Biochemist: Which surface of the target, a thioredoxin family protein from Bacillaceae, does this minibinder cover?

The target sequence is: MVKEISQTDISKLQTSSKKSVVFFYTPLCGTCKLASQMLKITDEALGAESIELFECNLNLHPEMAVQWEIESVPCLLFISGGKVREKLYSFRSVDYIFEKLQVFFTVK

The starting binder is: MSEYDEREEQAAAIIARAARRSGRRGRRAYRRLYRLYRRFRREGDEEVLDSFDDFLRRFLRDR

Modelled complex:
Amino acid sequence: MVKEISQTDISKLQTSSKKSVVFFYTPLCGTCKLASQMLKITDEALGAESIELFECNLNLHPEMAVQWEIESVPCLLFISGGKVREKLYSFRSVDYIFEKLQVFFTVK
Amino acid sequence: MSEYDEREEQAAAIIARAARRSGRRGRRAYRRLYRLYRRFRREGDEEVLDSFDDFLRRFLRDR
């Protein structure tokens, strides 16, 4: 299940050896709503226990935009070992997002 | 409307087939996916629902 990111989660993004994915949004963003719906579909299909998938309201965490260089919302940020592996600003389709997440969490 | 039920019936069939091939945990997850489909059928953008339909056909349909 997609979880709203906590301060503890934020602190661990740079130091954790785990793969994480963060969805950046703002509450009044229409395209973010569409992206969120697509992301929820892929999360349910992948199963919650297999991935660390967070959502982050940039109105509540504006420092994250500076830290991770988030240029616009919606954005899907892929992090492994404290390093950005990919940033997606185009969500295209459920299939597209599902494949990106599946590859990211299964390829090592 | 009931005229759009064919779309929902196809989704249900695809999801049910995938659920029958899964263990108890998998079946629970597929029930949640079906509830999400029904919610987006009522409330979601047509573009998202079209994408959902395509995903179900490609990913969950078994040969």

Structural biologist: A mostly helical patch, where the target's hydrophobic L34, I41, A45, V94 and F98 lie among polar residues such as Q37, E44 and D95. The binder meets it with its second and third helices. All structures and binding outcomes here are computed, not measured.

Biochemist: Does R32→E in the binder bring stronger binding than the start?

Structural biologist: No, predicted binding is far weaker. R32, on helix 2, forms a salt bridge with target E44. Glutamate would put like charges together, which may explain why no reliable pose emerges.

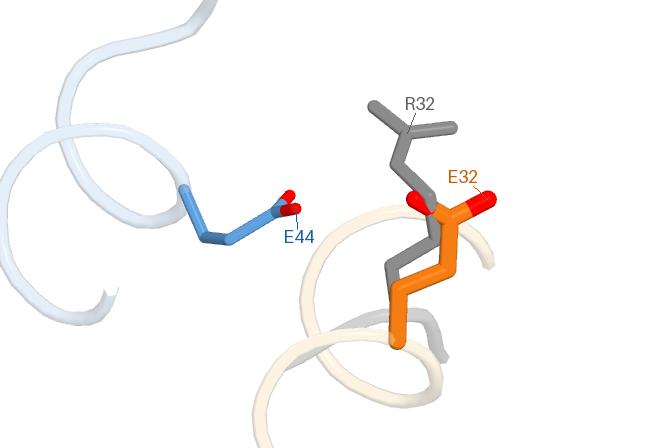
R32→E beside target E44, overlaid on the earlier pose, with the old side chain gray, the new one orange and target residues blue. Dashes in these pictures mark polar contacts in a single prediction; the discussion ignores those that don't recur across predictions.

Biochemist: Is binding lower or higher after R32→Y?

Structural biologist: Much lower, the prediction says. The binder's placement becomes uncertain; presumably a neutral aromatic ring cannot replace the charge pairing with target E44.

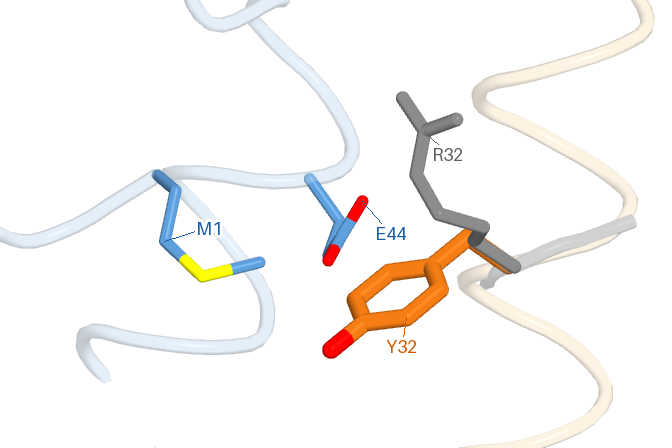
R32→Y overlaid on the earlier pose, with target M1 and E44.

Biochemist: Does R32→H compromise recognition?

Structural biologist: Yes, modelled recognition suffers badly, and docking is unresolved. Histidine is shorter than arginine and mostly uncharged, so probably a poor partner for target E44.

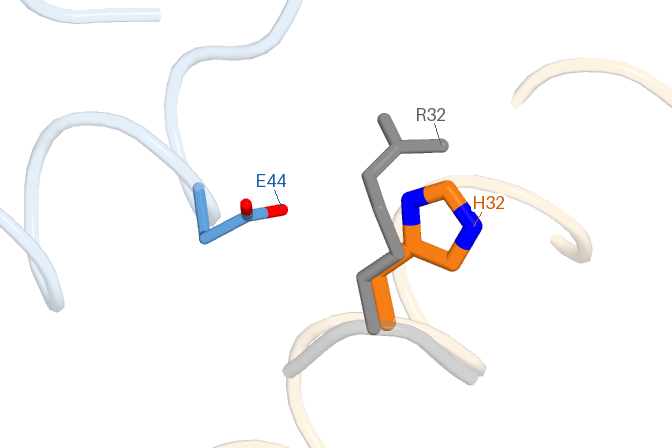
R32→H beside target E44.

Biochemist: Would you expect R32→M to loosen the hold?

Structural biologist: Yes, the predicted hold loosens greatly, again without a dependable pose. Methionine is long and flexible like arginine, suggesting that the missing positive charge is what these replacements have in common. The starting design remains the current lead.

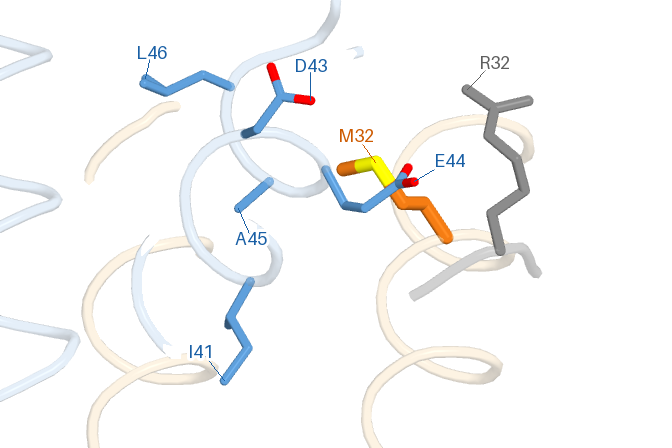
R32→M overlaid on the earlier pose, near target I41, E44 and A45.

Biochemist: Does F40→Y improve complementarity?

Structural biologist: Yes, computed binding improves, making this the current lead. Either ring on helix 2 rests against target Q37 and I41. The added hydroxyl may suit the polar glutamine while the ring still covers the isoleucine, though the unchanged contacts don't establish that.

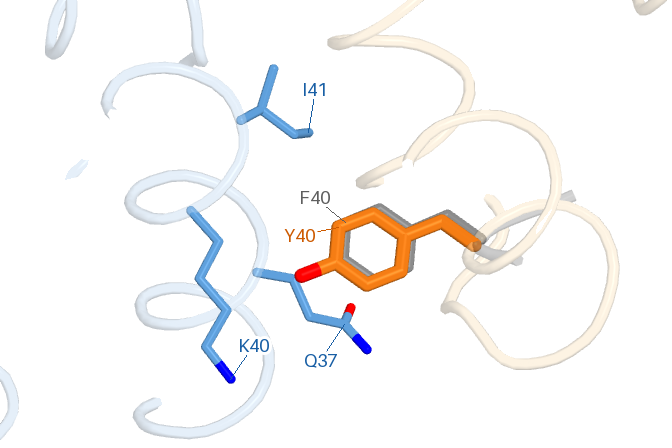
F40→Y with target Q37, K40 and I41.

Biochemist: In your view, do Y40→H and V48→M together make the binder stick better?

Structural biologist: No, it is predicted to stick far worse, with no settled placement. Y40 lies against target Q37 and I41, and V48, on helix 3, against target L34, Q37 and M38. Histidine offers less hydrophobic surface and methionine needs more room; either could be responsible.

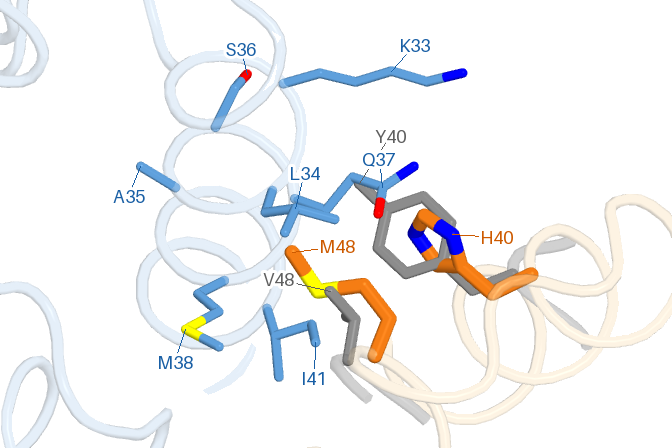
Y40→H and V48→M overlaid on the earlier pose, near target L34, Q37, M38 and I41.

Biochemist: Does D5→E give stronger binding than the current lead?

Structural biologist: No, modelled binding weakens sharply and the pose becomes unreliable. D5 sits on helix 1 with no consistent target contact, so the contacts don't explain why this small extension costs so much.

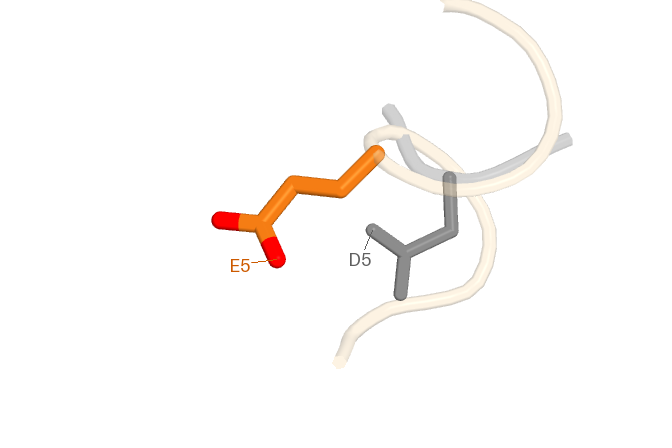
D5→E, with no target residue close enough to draw.

Biochemist: Is binding lower or higher with F52→G?

Structural biologist: Far lower by prediction, with no convincing complex. F52, on helix 3, presses against target I41. Glycine removes that hydrophobic side chain and may also destabilize the helix.

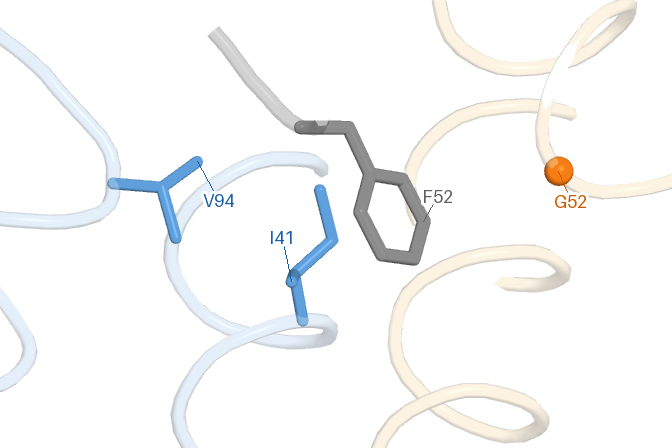
F52→G overlaid on the earlier pose, with target I41 and V94.

Biochemist: Do A29→I and R42→A compromise recognition?

Structural biologist: No, predicted recognition improves, and both join Y40 in the current lead. On helix 2, A29 only grazes target E44 and G47, whereas isoleucine settles against target A45 and G47, small residues that plausibly leave room for it. Position 42 has no lasting target contact either way. Elsewhere, binder E47 replaces D45 against target L34, and R32's salt bridge drops out of this model. The isoleucine is a tempting explanation, but neither mutation is seen alone.

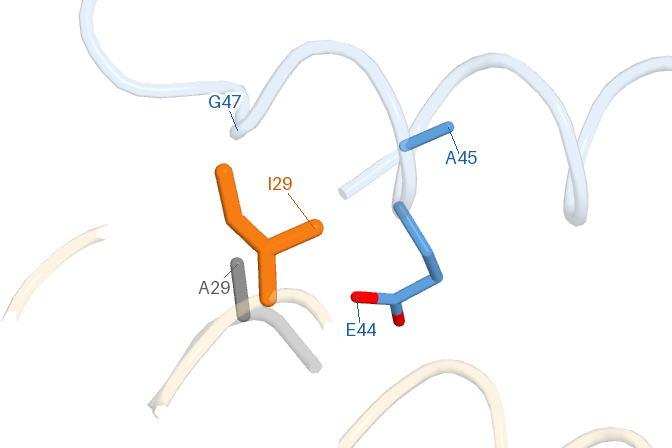
A29→I with target E44, A45 and G47.

Biochemist: Would you expect D45→W with R58→H to loosen the hold?

Structural biologist: Yes, severely in the prediction, leaving the pose in doubt. In the current lead, loop residue D45 forms a salt bridge with target K33 and a hydrogen bond with target Q37, while R58 on helix 3 pairs with target D95. Losing either charge, or fitting tryptophan into the loop, could be the cause.

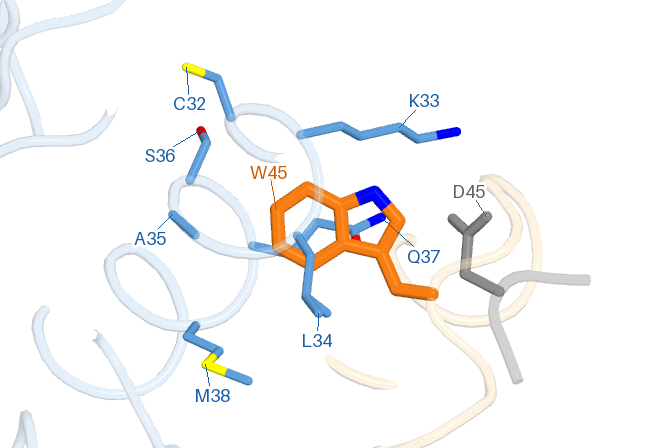
D45→W overlaid on the earlier pose, near target K33, L34 and Q37.

Biochemist: Does L60→A improve the fit to the target?

Structural biologist: Yes, computed binding improves greatly, and A60 enters the current lead. Neither side chain, near the end of helix 3, steadily touches the target, so the contacts offer no explanation. An effect on the binder's own fold is possible.

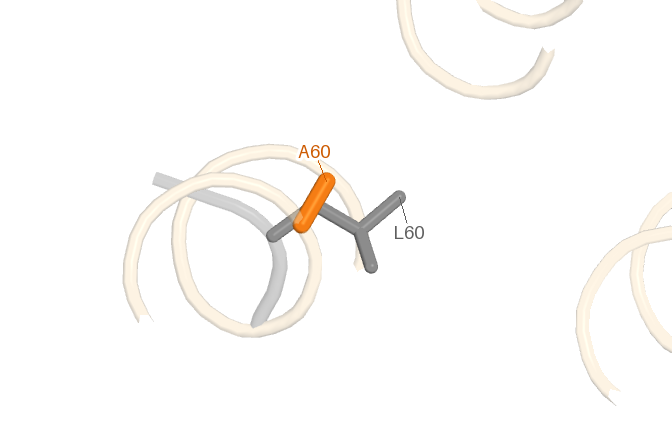
L60→A, with no target residue in drawing range.

Biochemist: Do M1→P and V48→L make the binder stick better?

Structural biologist: No, predicted binding stays roughly level, so neither is kept. Position 1 has no regular target partner. V48 touches target L34 and Q37, and the longer leucine also reaches M38 and I41. Binder E43 gains a hydrogen bond to target Q37, but D45 loses its bonds to target K33 and Q37, perhaps offsetting the gains.

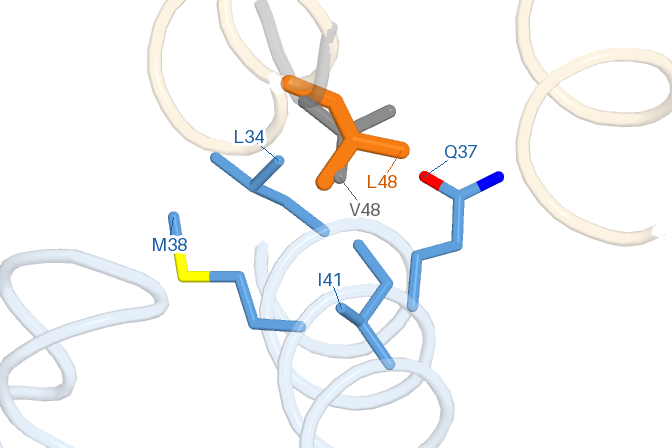
V48→L with target L34, Q37, M38 and I41.

Biochemist: Does R24→A with V48→L bring stronger binding?

Structural biologist: No, modelled binding about matches the current lead, which stands. Position 24, on helix 2, stays out of the interface. Leucine adds contact with target M38, and binder E43 again gains its hydrogen bond as D45 loses its polar links.

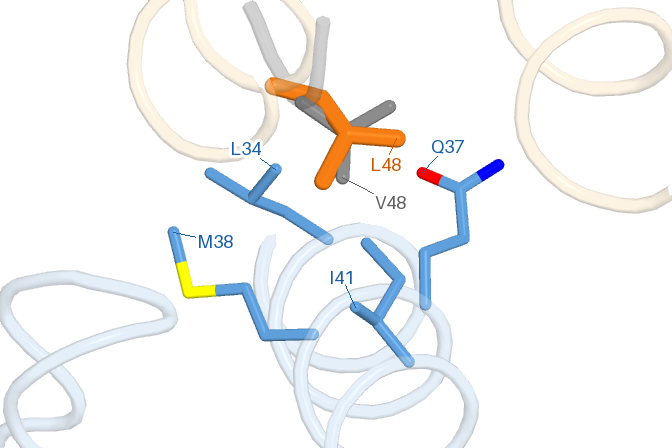
V48→L among target L34, Q37, M38 and I41.

Biochemist: Is binding lower or higher after L49→M and L56→I?

Structural biologist: Neither; the prediction is essentially the same, and they aren't retained. Both helix 3 positions remain hydrophobic, without persistent target contact. Binder E43 bonds to target Q37, while D45 gives up its polar links and replaces E47 against target L34, suggesting that this region has comparable alternative arrangements.

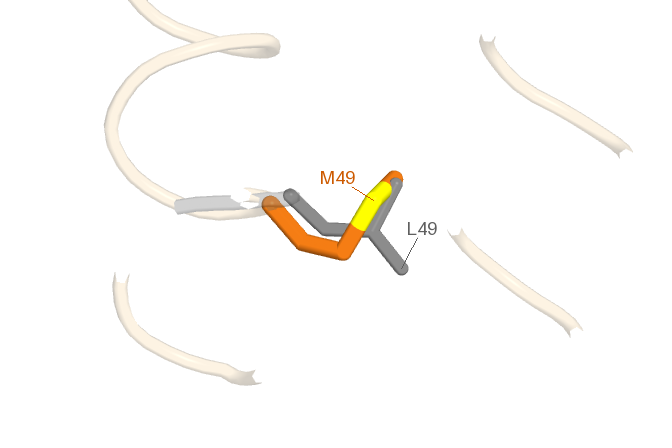
L49→M, with no target residue near enough to show.

Biochemist: Do E8→V and D45→N compromise recognition?

Structural biologist: No, predicted recognition is about unchanged, and the current lead stays. Position 8, on helix 1, doesn't engage the target. Asparagine at 45 loses the salt bridge to target K33 but keeps the hydrogen bond and packing with Q37, whose backbone gains a hydrogen bond from binder Y40. The charge at 45 seems dispensable here.

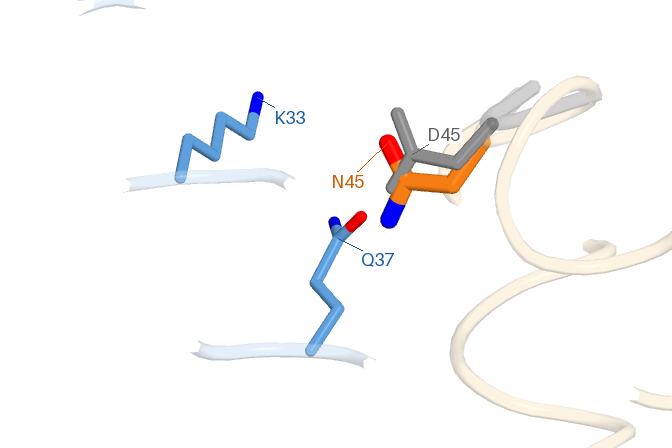
D45→N with target K33 and Q37.

Biochemist: Would you expect V48→L alone to loosen the hold?

Structural biologist: No, the expected hold is much the same, so valine stays. Leucine adds target M38 and I41, while binder E43 bonds to target Q37 and D45 loses its polar links. The leucine alone is therefore enough to produce that exchange in the model.

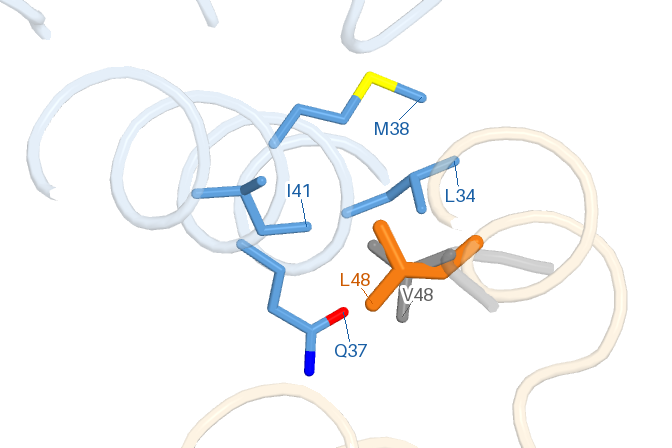
V48→L beside target L34, Q37, M38 and I41.

Biochemist: Does R61→A improve complementarity?

Structural biologist: No, computed binding hardly moves, and R61 stays. Neither residue at this helix 3 position keeps contact with the target, so its charge probably contributes little.

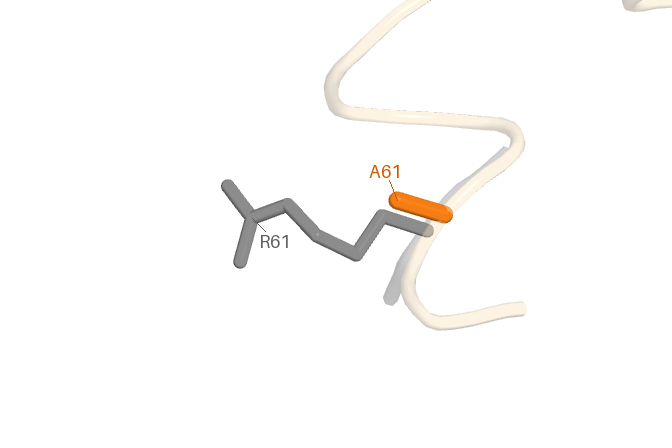
R61→A, with no target residue close enough to draw.

Biochemist: Does Q10→R make the binder stick better?

Structural biologist: No, predicted binding stays about where it is, and the mutation isn't kept. On helix 1, neither glutamine nor arginine finds a stable target partner.

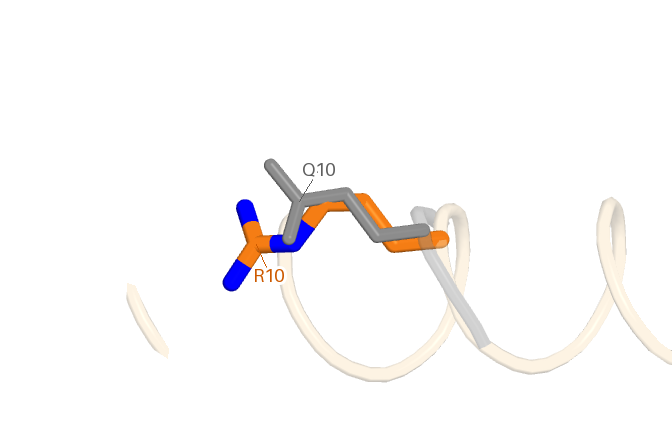
Q10→R, with no target residue in drawing range.

Biochemist: Which design is best overall?

Structural biologist: The one carrying A29→I, F40→Y, R42→A and L60→A. It is predicted to bind far better than the start, with a confidently modelled interface that includes R32's salt bridge.

Its sequence is: MSEYDEREEQAAAIIARAARRSGRRGRRIYRRLYRLYRRYRAEGDEEVLDSFDDFLRRFARDR

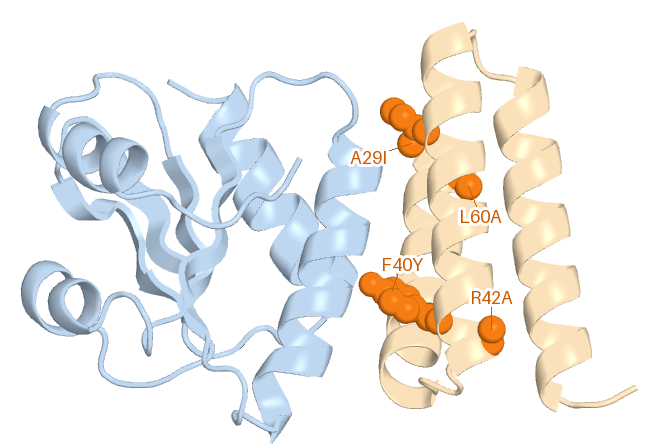
The final complex, target pale blue and binder pale orange, with side chains that differ from the start as orange spheres.

Biochemist: What does this target want from a binder?

Structural biologist: The predictions favor a hydrophobic center with polar partners around it. Binder L33, L36, F52, F55 and F59 together cover target I41, A45, V94 and F98, though only F52 is probed by mutation, and binder S51 bonds to the backbone of target V94.

On the binder, they favor arginine at 32 opposite target E44, and tyrosine over phenylalanine at 40 against target Q37 and I41. Isoleucine at 29 is favored in combination with alanine at 42, and alanine at 60 helps for reasons the contacts don't reveal. Position 48 accepts valine or leucine, and 45 accepts aspartate or, alongside E8→V, asparagine.

They disfavor losing the positive charge at 32, glycine at 52 and, unexplained, glutamate at 5. The pairs Y40→H with V48→M and D45→W with R58→H are also predicted to be harmful, although neither loss can be assigned to a single mutation.